Substitutions in a nanobody against a betaproteobacterial HEPN domain-containing protein

The starting design is a nanobody (VHH) modelled against a HEPN domain-containing protein from Betaproteobacteria, with its three CDRs and part of its framework lying across a loop and neighboring helices. The binding outcomes and structures described here all come from computation, and none has been measured. Numbering runs sequentially along each chain rather than following an antibody scheme.

Target (possibly one domain of the protein): MDEQPIETSQLAALETYFEDRLQEAVDALAGSGESFLSRFLRDSLAHDLKTFHTPSTDRVRPMFLKYLGRDITEGWRWNQMEPAQARAELNALARKRGSIAHRAGRPATGSATKHAVSRDDLRRHLHFIRQLVLATDAMLAE

Starting design: QVQLVESGGGLVQAGGSLRLSCAASGSTSSIYSMGWYRQAPGKQRELVAAIFFSGGTNYADSVKGRFTLSRDNAKNTVYLQMNSLKPEDTAVYYCNVDDYPDYWGQGTQVTVSS

The two are predicted to dock like this:
């Protein structure tokens, strides 16, 4: 039974969100047919997603540019937040979680303590992630 | 759940300085960011500066280079150092926490005379 930091679970949910949005976009572009272009697009995304482990801005921004031709991060704007700062904040969040996930771990003592004490920390990161998702959804809905 | 108390406003001559403080109490460990808005008579409230959990900051173009926002996490307090003040900086300054719902202080008046 793995004890994962709450931050790792939040990043996993965000990763799934971006993957689903990319898959939906490619499916819409490719249509239901089995044309060479449709197959090429689906295979290309499937390959890229194999290495899409950390939903940092440095990973997310190029993926949406490649498949949708859009810089979705330009819509990352809400109360107090501007796109440049939101991009930096997501990179900082992803970098911290990537470091924890890859270090092997002695995560149990620190991470477990943070989980036990960190209900407010969970809410803090969830607010940022919620706003990021809402802003991305708005961009994609045009 | 969060209460915000501003202080440090007042009357100052153009070119002078003021330091605003905003102390947060209540459920403060859930705060992702804190910032300052201002509203001059007859104008819409506008963002002045915000500081985020990472320590990053965002400033309105009109105050970049003149205002500096800093944070004391132990006291859950942010400080807005306002230098080189101009009459156009005259406004009520409000502390804000971006959350759902968001939280606002009562405001502190800053008046910059010519």
């Amino acid at each position: 039974m793995d004890e994962q930091p709450i931050e790792t679970s939040q990043l996993a949910a965000l990763e799934t969100y971006f993957e689903d949005r990319l898959q939906e976009a490619v499916d819409a572009l490719a249509g239901s047919g089995e044309s060479f272009l449709s197959r090429f697009l689906r295979d290309s995304l499937a390959h890229d997603l194999k290495t899409f482990h950390t939903p940092s801005t440095d990973r997310v921004r190029p993926m949406f540019l490649k498949y949708l031709g859009r810089d979705i991060t330009e819509g990352w704007r809400w109360n107090q937040m501007e796109p440049a700062q939101a991009r930096a904040e997501l990179n900082a969040l992803a970098r911290k979680r990537g470091s924890i996930a890859h270090r092997a771990g002695r995560p149990a003592t620190g991470s477990a303590t943070k989980h036990a004490v960190s209900r407010d920390d969970l809410r803090r990161h969830l607010h940022f992630i919620r706003q990021l998702v809402l802003a991305t959804d708005a961009m994609l809905a045009e | 759940q969060v209460q915000l108390v501003e202080s440090g406003g007042g009357l100052v001559q153009a070119g002078g300085s003021l330091r605003l403080s905003c102390a947060a109490s209540g459920s403060t460990s859930s705060i992702y960011s804190m910032g300052w808005y201002r509203q001059a008579p007859g104008k819409q409230r506008e963002l002045v500066a915000a500081i985020f959990f990472s320590g990053g900051t965002n400033y309105a173009d009109s105050v970049k280079g003149r205002f500096t926002l800093s944070r004391d996490n132990a006291k859950n307090t942010v400080y807005l150092q306002m230098n080189s003040l101009k009459p156009e900086d005259t406004a009520v300054y409000y502390c804000n926490v971006d959350d759902y719902p968001d939280y606002w202080g009562q405001g502190t008046q800053v008046t910059v005379s010519s």

Q80, in the target's loop, is surrounded by the nanobody: binder S33, Y37, N58 and N96 hydrogen-bond to it, while L47, A50, F52 and D98 lie against it. On the helices, binder Y32 and S54 hydrogen-bond to target E89, S29 bonds to target D120 and R124, and F53 rests on R124. Binder D99 forms a salt bridge with target R123. Each mutant is made from, and compared with, the best design so far, called the incumbent.

1. S30→G, G56→S and P101→D leave predicted affinity about the same, and the starting design stays the incumbent. S56 gains a hydrogen bond to target E89, while G30 loses the serine's contact with target D120, and position 101 has no stable partner before or after. Several contacts with target Q80 also disappear as others form elsewhere, so gains and losses may cancel.

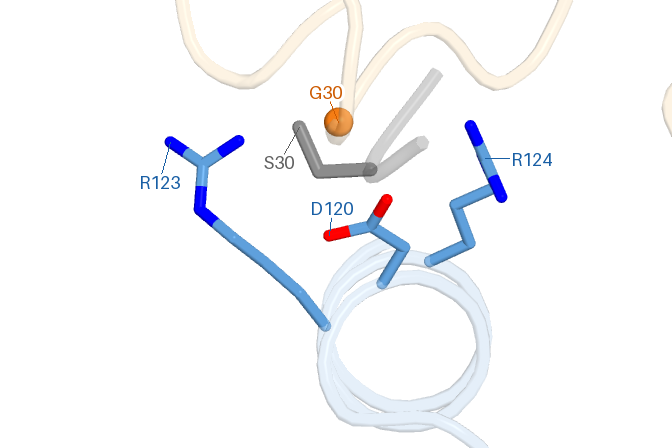
S30→G beside target D120, R123 and R124, with the old side chain in gray, the new residue in orange and target residues in blue. Throughout, dashed lines are the polar contacts of just the one model drawn; the text goes by what most predictions agree on, which may be fewer bonds.

2. I31→G, Y32→R and D98→K are expected to hurt greatly. The mutant cannot be placed reliably on the target. In the incumbent, Y32 lies against target R124 and F128, and D98 against target N79 and Q80. Losing the ring and adding positive charge near the target's arginines are both plausible causes.

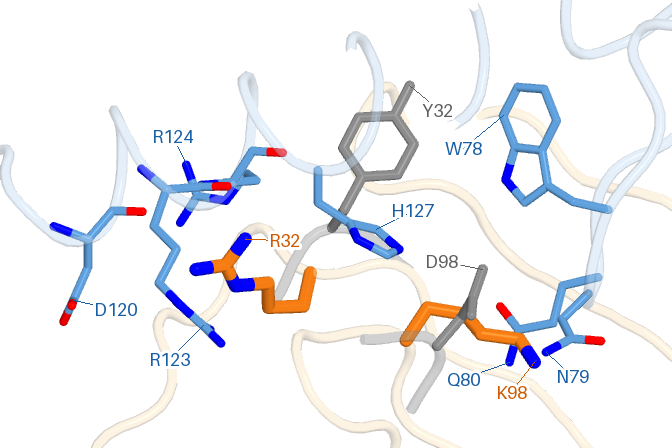
D98→K and Y32→R, overlaid on the incumbent's pose, with target N79, Q80, R123, R124 and H127.

3. With G35→Y, A50→R and S54→T, predicted affinity is much lower, and no dependable binding mode emerges. The incumbent's small G35 and A50 both border target Q80, so bulky replacements may fill the space that this glutamine occupies. The part played by T54 cannot be separated out.

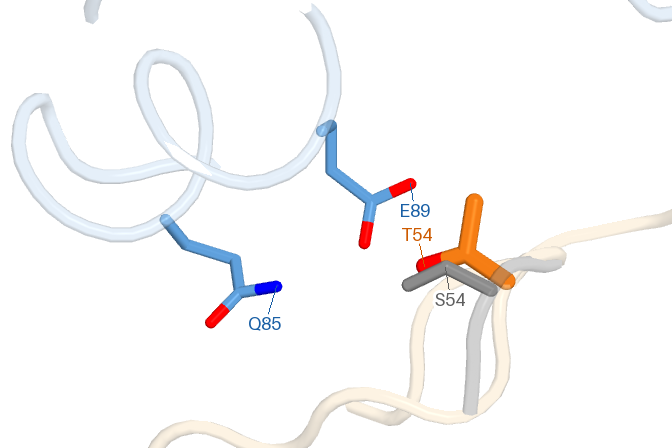
S54→T, overlaid on the incumbent's pose, with target Q85 and E89.

4. The predicted effect of F52→L, S54→Y and Y100→W is strongly negative. The mutant's placement is uncertain, leaving only the old contacts as a guide. F52 spreads over target Q80, M81, Q85 and E89, a surface leucine may cover less well, and tyrosine may be too long to reproduce the hydrogen bond from S54 to target E89.

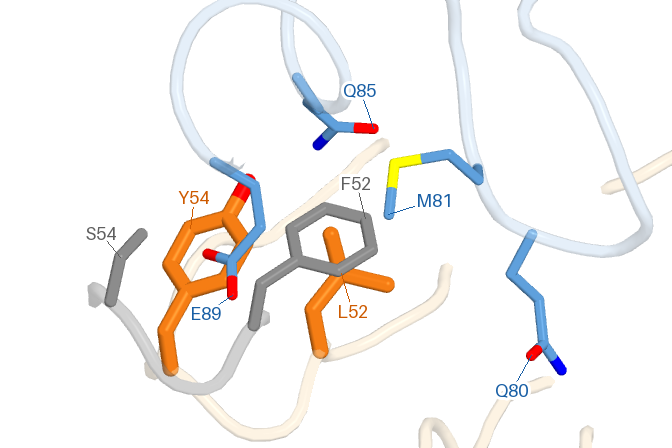
F52→L and S54→Y with target Q80, M81, Q85 and E89.

5. F52→Q, D99→R and Y100→F are computed to be roughly neutral and are not kept. Q52 still covers target M81, Q85 and E89 and adds a hydrogen bond to the target backbone at Q80, suggesting that a ring is optional here. Positions 99 and 100 lose their salt bridge and backbone hydrogen bond to target R123, and R99 settles against target H127. Those bonds appear dispensable, or at least replaceable.

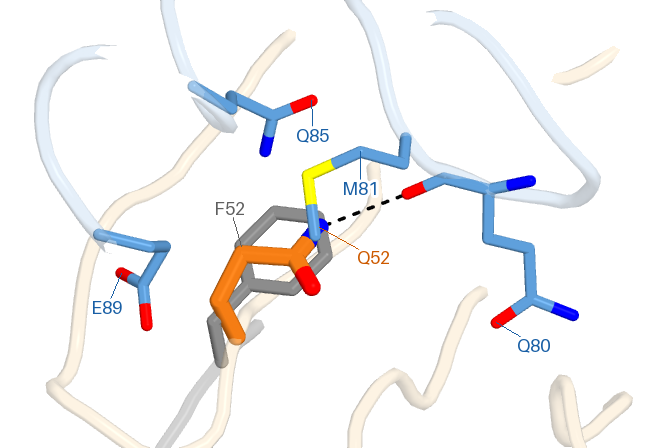
F52→Q with target Q80, M81, Q85 and E89.

6. F52→L, S54→Y and N96→Q are expected to reduce affinity sharply, and yield no convincing complex. The first two also occur in mutant 4, which casts suspicion on that pair without isolating either. In addition, binder N96 hydrogen-bonds to target Q80, and an extra methylene could misplace its amide.

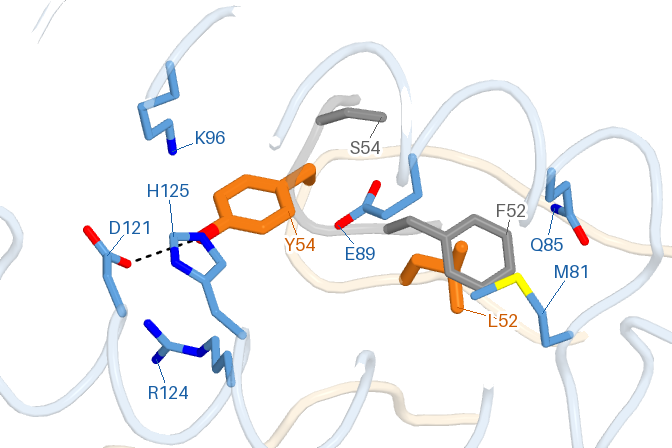
F52→L and S54→Y with target M81, Q85, E89, D121, R124 and H125.

7. S29→R, Y32→F and T57→Y are computed to be highly unfavorable, with no well-defined pose. Phenylalanine lacks the hydroxyl with which Y32 can bond to target E89. Arginine at 29 could in principle pair with target D120, the serine's partner, but may be repelled by nearby R124. The original T57 only grazes target Q85.

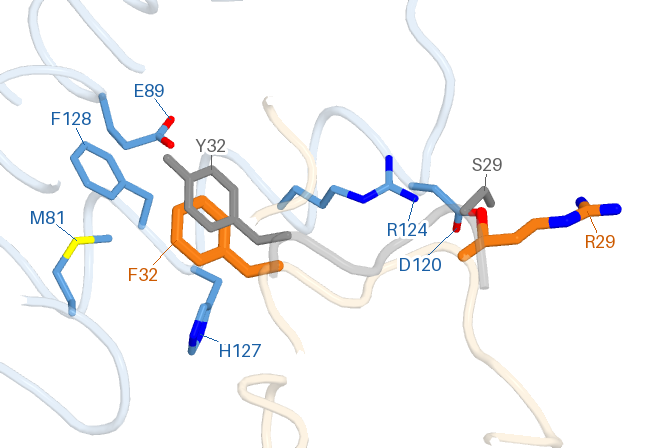
Y32→F and S29→R with target M81, E89, D120, R124, H127 and F128.

8. Predicted affinity is far lower for S29→H, N96→S and D98→Y, and the mutant's position is unresolved. All three replace contacting residues. Serine may be too short to reach target Q80 as N96 does, while the new rings may crowd target D120 at position 29 and the target's loop at position 98.

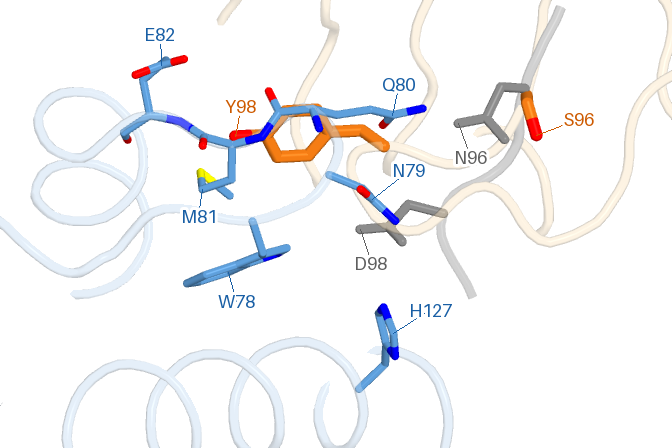
D98→Y and N96→S, overlaid on the incumbent's pose, with target N79, Q80, M81 and H127.

9. S30→N, S33→G and F53→Y are expected to hurt severely. No trustworthy arrangement of the chains is found. Glycine removes the side chain with which S33 hydrogen-bonds to target Q80 and may also loosen CDR1, although the changes beside target D120 (position 30) and R124 (position 53) could contribute.

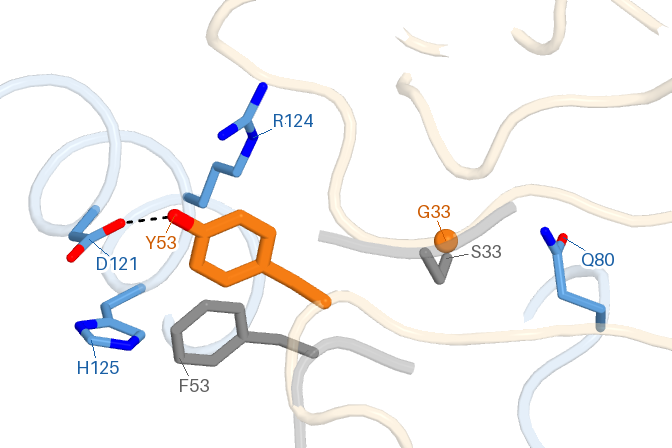
F53→Y and S33→G with target Q80, D121, R124 and H125.

10. S29→N, S30→T and F53→W are expected to enhance affinity, and this mutant becomes the incumbent. N29 keeps the backbone hydrogen bond to target R124 but loses the bond to D120, and position 30 shifts from target D120 to R123. W53 rests on target R124 as phenylalanine does. Its broader ring may suit the arginine's flat, charged end, but the contacts alone do not explain the gain.

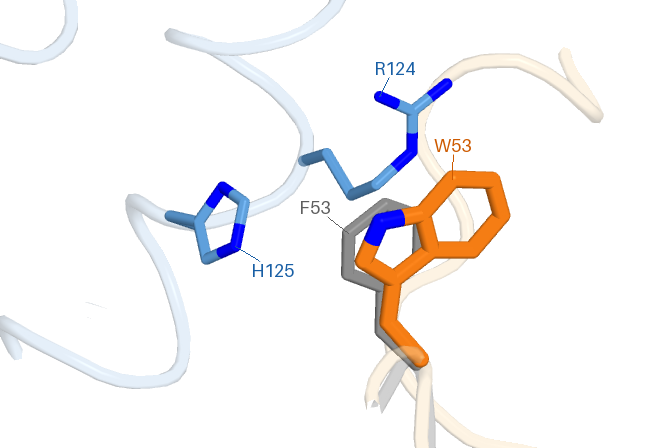
F53→W with target R124 and H125.

11. For S54→T, G56→E and D99→E, the predicted effect is large and negative. Target E89 loses its hydrogen bonds from both position 54 and binder Y32. E56 merely brushes target Q85, and E99 finds no partner, though D99 is already marginal in this incumbent. A new carboxylate at 56, close to the target's acidic E89, is a plausible source of repulsion.

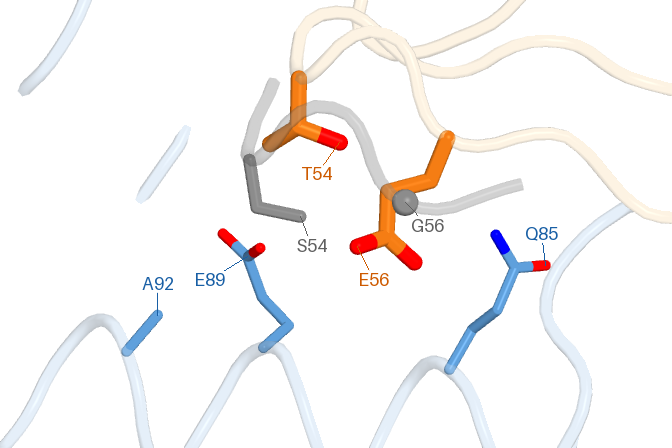
S54→T and G56→E with target Q85, E89 and A92.

12. F52→R, S54→T and D102→N are computed to be favorable, and all three are carried forward. R52 preserves the packing against target M81, Q85 and E89 and adds a salt bridge to E89, which T54 both touches and hydrogen-bonds. N102 remains at the fringe of target N79. Charge complementarity probably contributes, and threonine at 54, also present in mutants 3 and 11, appears acceptable in this setting.

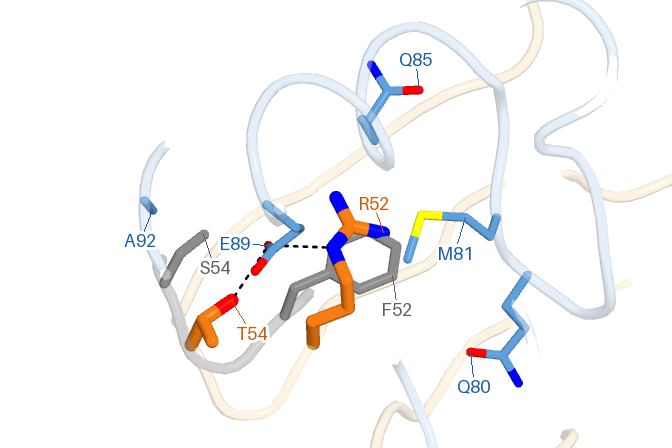
F52→R and S54→T with target Q80, M81, Q85, E89 and A92.

13. N29→S, W53→F and N102→D make predicted affinity much lower and leave the docking uncertain. The incumbent's W53 spans target D121, R124 and H125, which a smaller ring may not manage. Yet all three substitutions restore residues of the starting design, so their value seems to depend on the surrounding sequence.

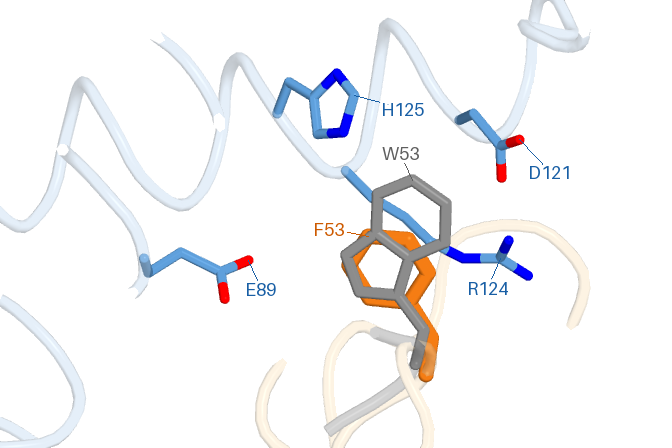
W53→F with target E89, D121, R124 and H125.

14. S33→T, N96→D and D98→T are expected to reduce affinity greatly, and no credible pose results. In the incumbent, S33 hydrogen-bonds to target Q80, N96 to target N79 and Q80, and D98 to target N79 and H127. Aspartate at 96 trades a hydrogen-bond donor for a charge, and the branched threonines may distort the rest of this polar network.

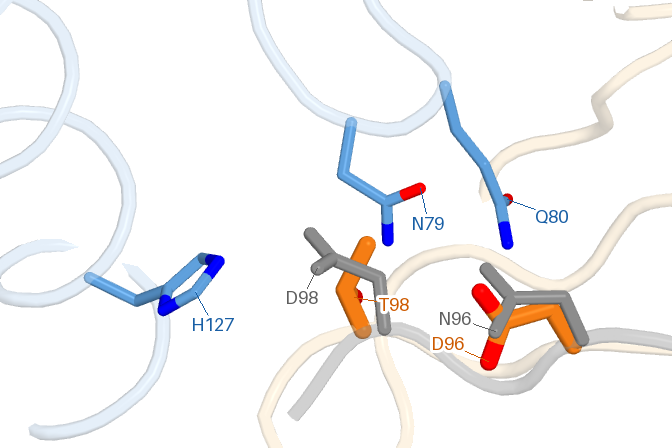
D98→T and N96→D, overlaid on the incumbent's pose, with target N79, Q80 and H127.

15. The combination of W53→Q, T54→R and V97→N is computed to be very unfavorable, without a reliable complex to inspect. Glutamine gives up the broad ring lying on target D121, R124 and H125. Arginine at 54 complements target E89 in charge, but may be too long for a site where threonine already reaches it. The original V97 has little contact with the target.

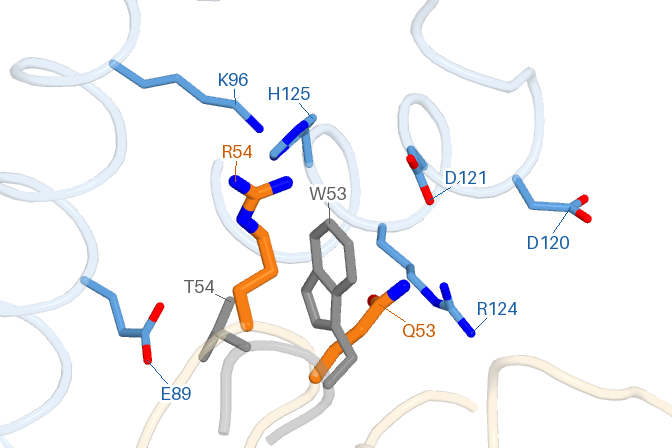
W53→Q and T54→R, overlaid on the incumbent's pose, with target E89, D121, R124 and H125.

16. G56→S, D99→Y and Y100→P are expected to help, giving a new incumbent. P100 lies against target H127, whereas Y100 has no stable contact, and proline may also stiffen CDR3. S56 and Y99 make little or no contact. Target E89 regains its hydrogen bond from binder Y32 but loses the one from T54 and the salt bridge with R52, which now bonds to the target backbone at Q80. The salt bridge therefore seems inessential.

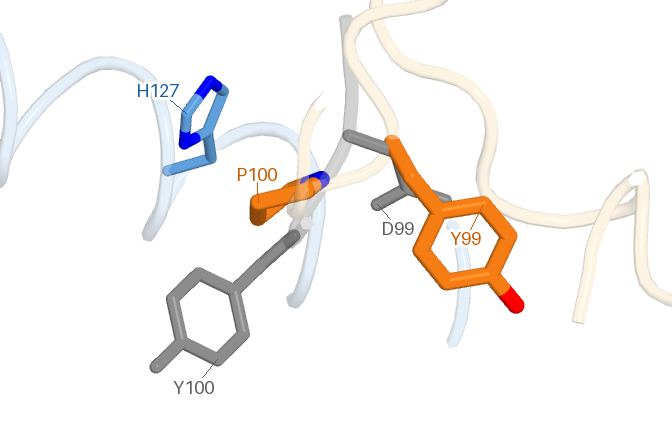
Y100→P and D99→Y with target H127.

17. Predicted affinity is lower with A50→S, R52→K and N58→I. S50 adds a hydrogen bond to target Q80, but I58 gives up the asparagine's bond to that residue's backbone and lies against target M81, E82 and Q85. K52 keeps its backbone bond to target Q80 while losing contact with Q85. These losses may outweigh the added bond.

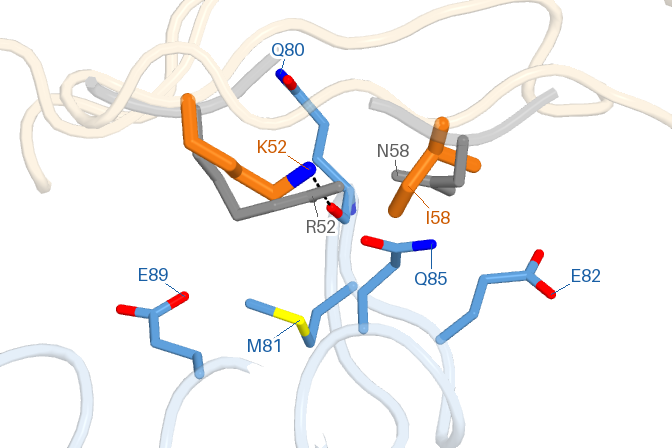
N58→I and R52→K with target Q80, M81, E82, Q85 and E89.

18. I31→L, G35→E and D98→V have a strongly negative predicted effect. The nanobody adopts a different pose, with the L31 backbone bonding to target R21 instead of R124, and V98 lying against target A13 and T16. Valine cannot keep the aspartate's hydrogen bond to target H127, and glutamate at 35 may not fit beside target Q80, so the move probably reflects disruption of the original site.

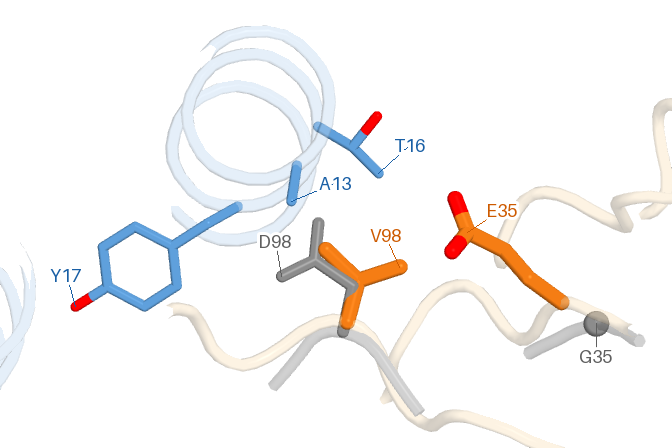
D98→V and G35→E, with the incumbent overlaid on the mutant's pose, beside target A13, T16 and Y17.

The best design overall is mutant 16, which carries S29→N, S30→T, F52→R, F53→W, S54→T, G56→S, D99→Y, Y100→P and D102→N. Its predicted affinity is much higher than that of the starting design, and its interface is modelled with confidence.

Final design: QVQLVESGGGLVQAGGSLRLSCAASGSTNTIYSMGWYRQAPGKQRELVAAIRWTGSTNYADSVKGRFTLSRDNAKNTVYLQMNSLKPEDTAVYYCNVDYPPNYWGQGTQVTVSS

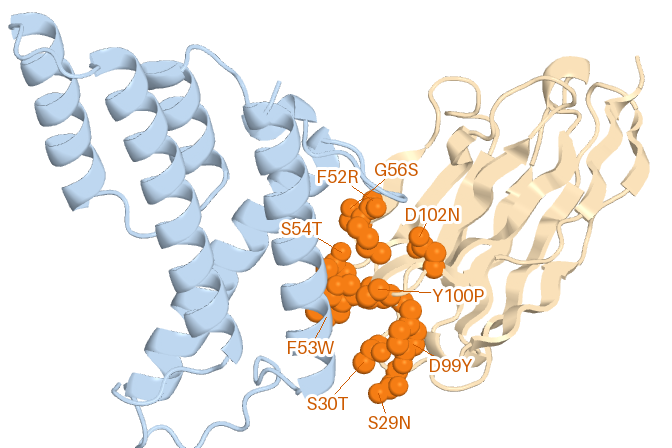
The final complex, with the target in pale blue, the binder in pale orange and side chains that differ from the start as orange spheres.

Because the substitutions come in groups, preferences at single positions are inferences. Above all, the predictions favor a close-fitting pocket for target Q80, with hydrogen bonds from binder S33, Y37, R52, N58, N96 and the M34 backbone, packing from L47, and small residues at 35 and 50 to leave room.

Against the helices, they favor tyrosine at binder position 32, whose ring meets target M81, R124, H127 and F128 while its hydroxyl can reach E89. They also favor a long hydrogen-bond donor at 52, preferably arginine, a broad tryptophan at 53 over target R124, and serine or threonine at 54. Compact polar residues at 29 and 30 suit target D120, and aspartate at 98 with proline at 100 suits target H127. Binder positions 99 and 101 appear more permissive.

The predictions disfavor bulk or charge at binder positions 35 and 50, leucine at 52, large side chains at 54 and an acid at 56. Every mutant that replaces binder Y32, S33, N96 or D98 is expected to bind far more weakly than its incumbent.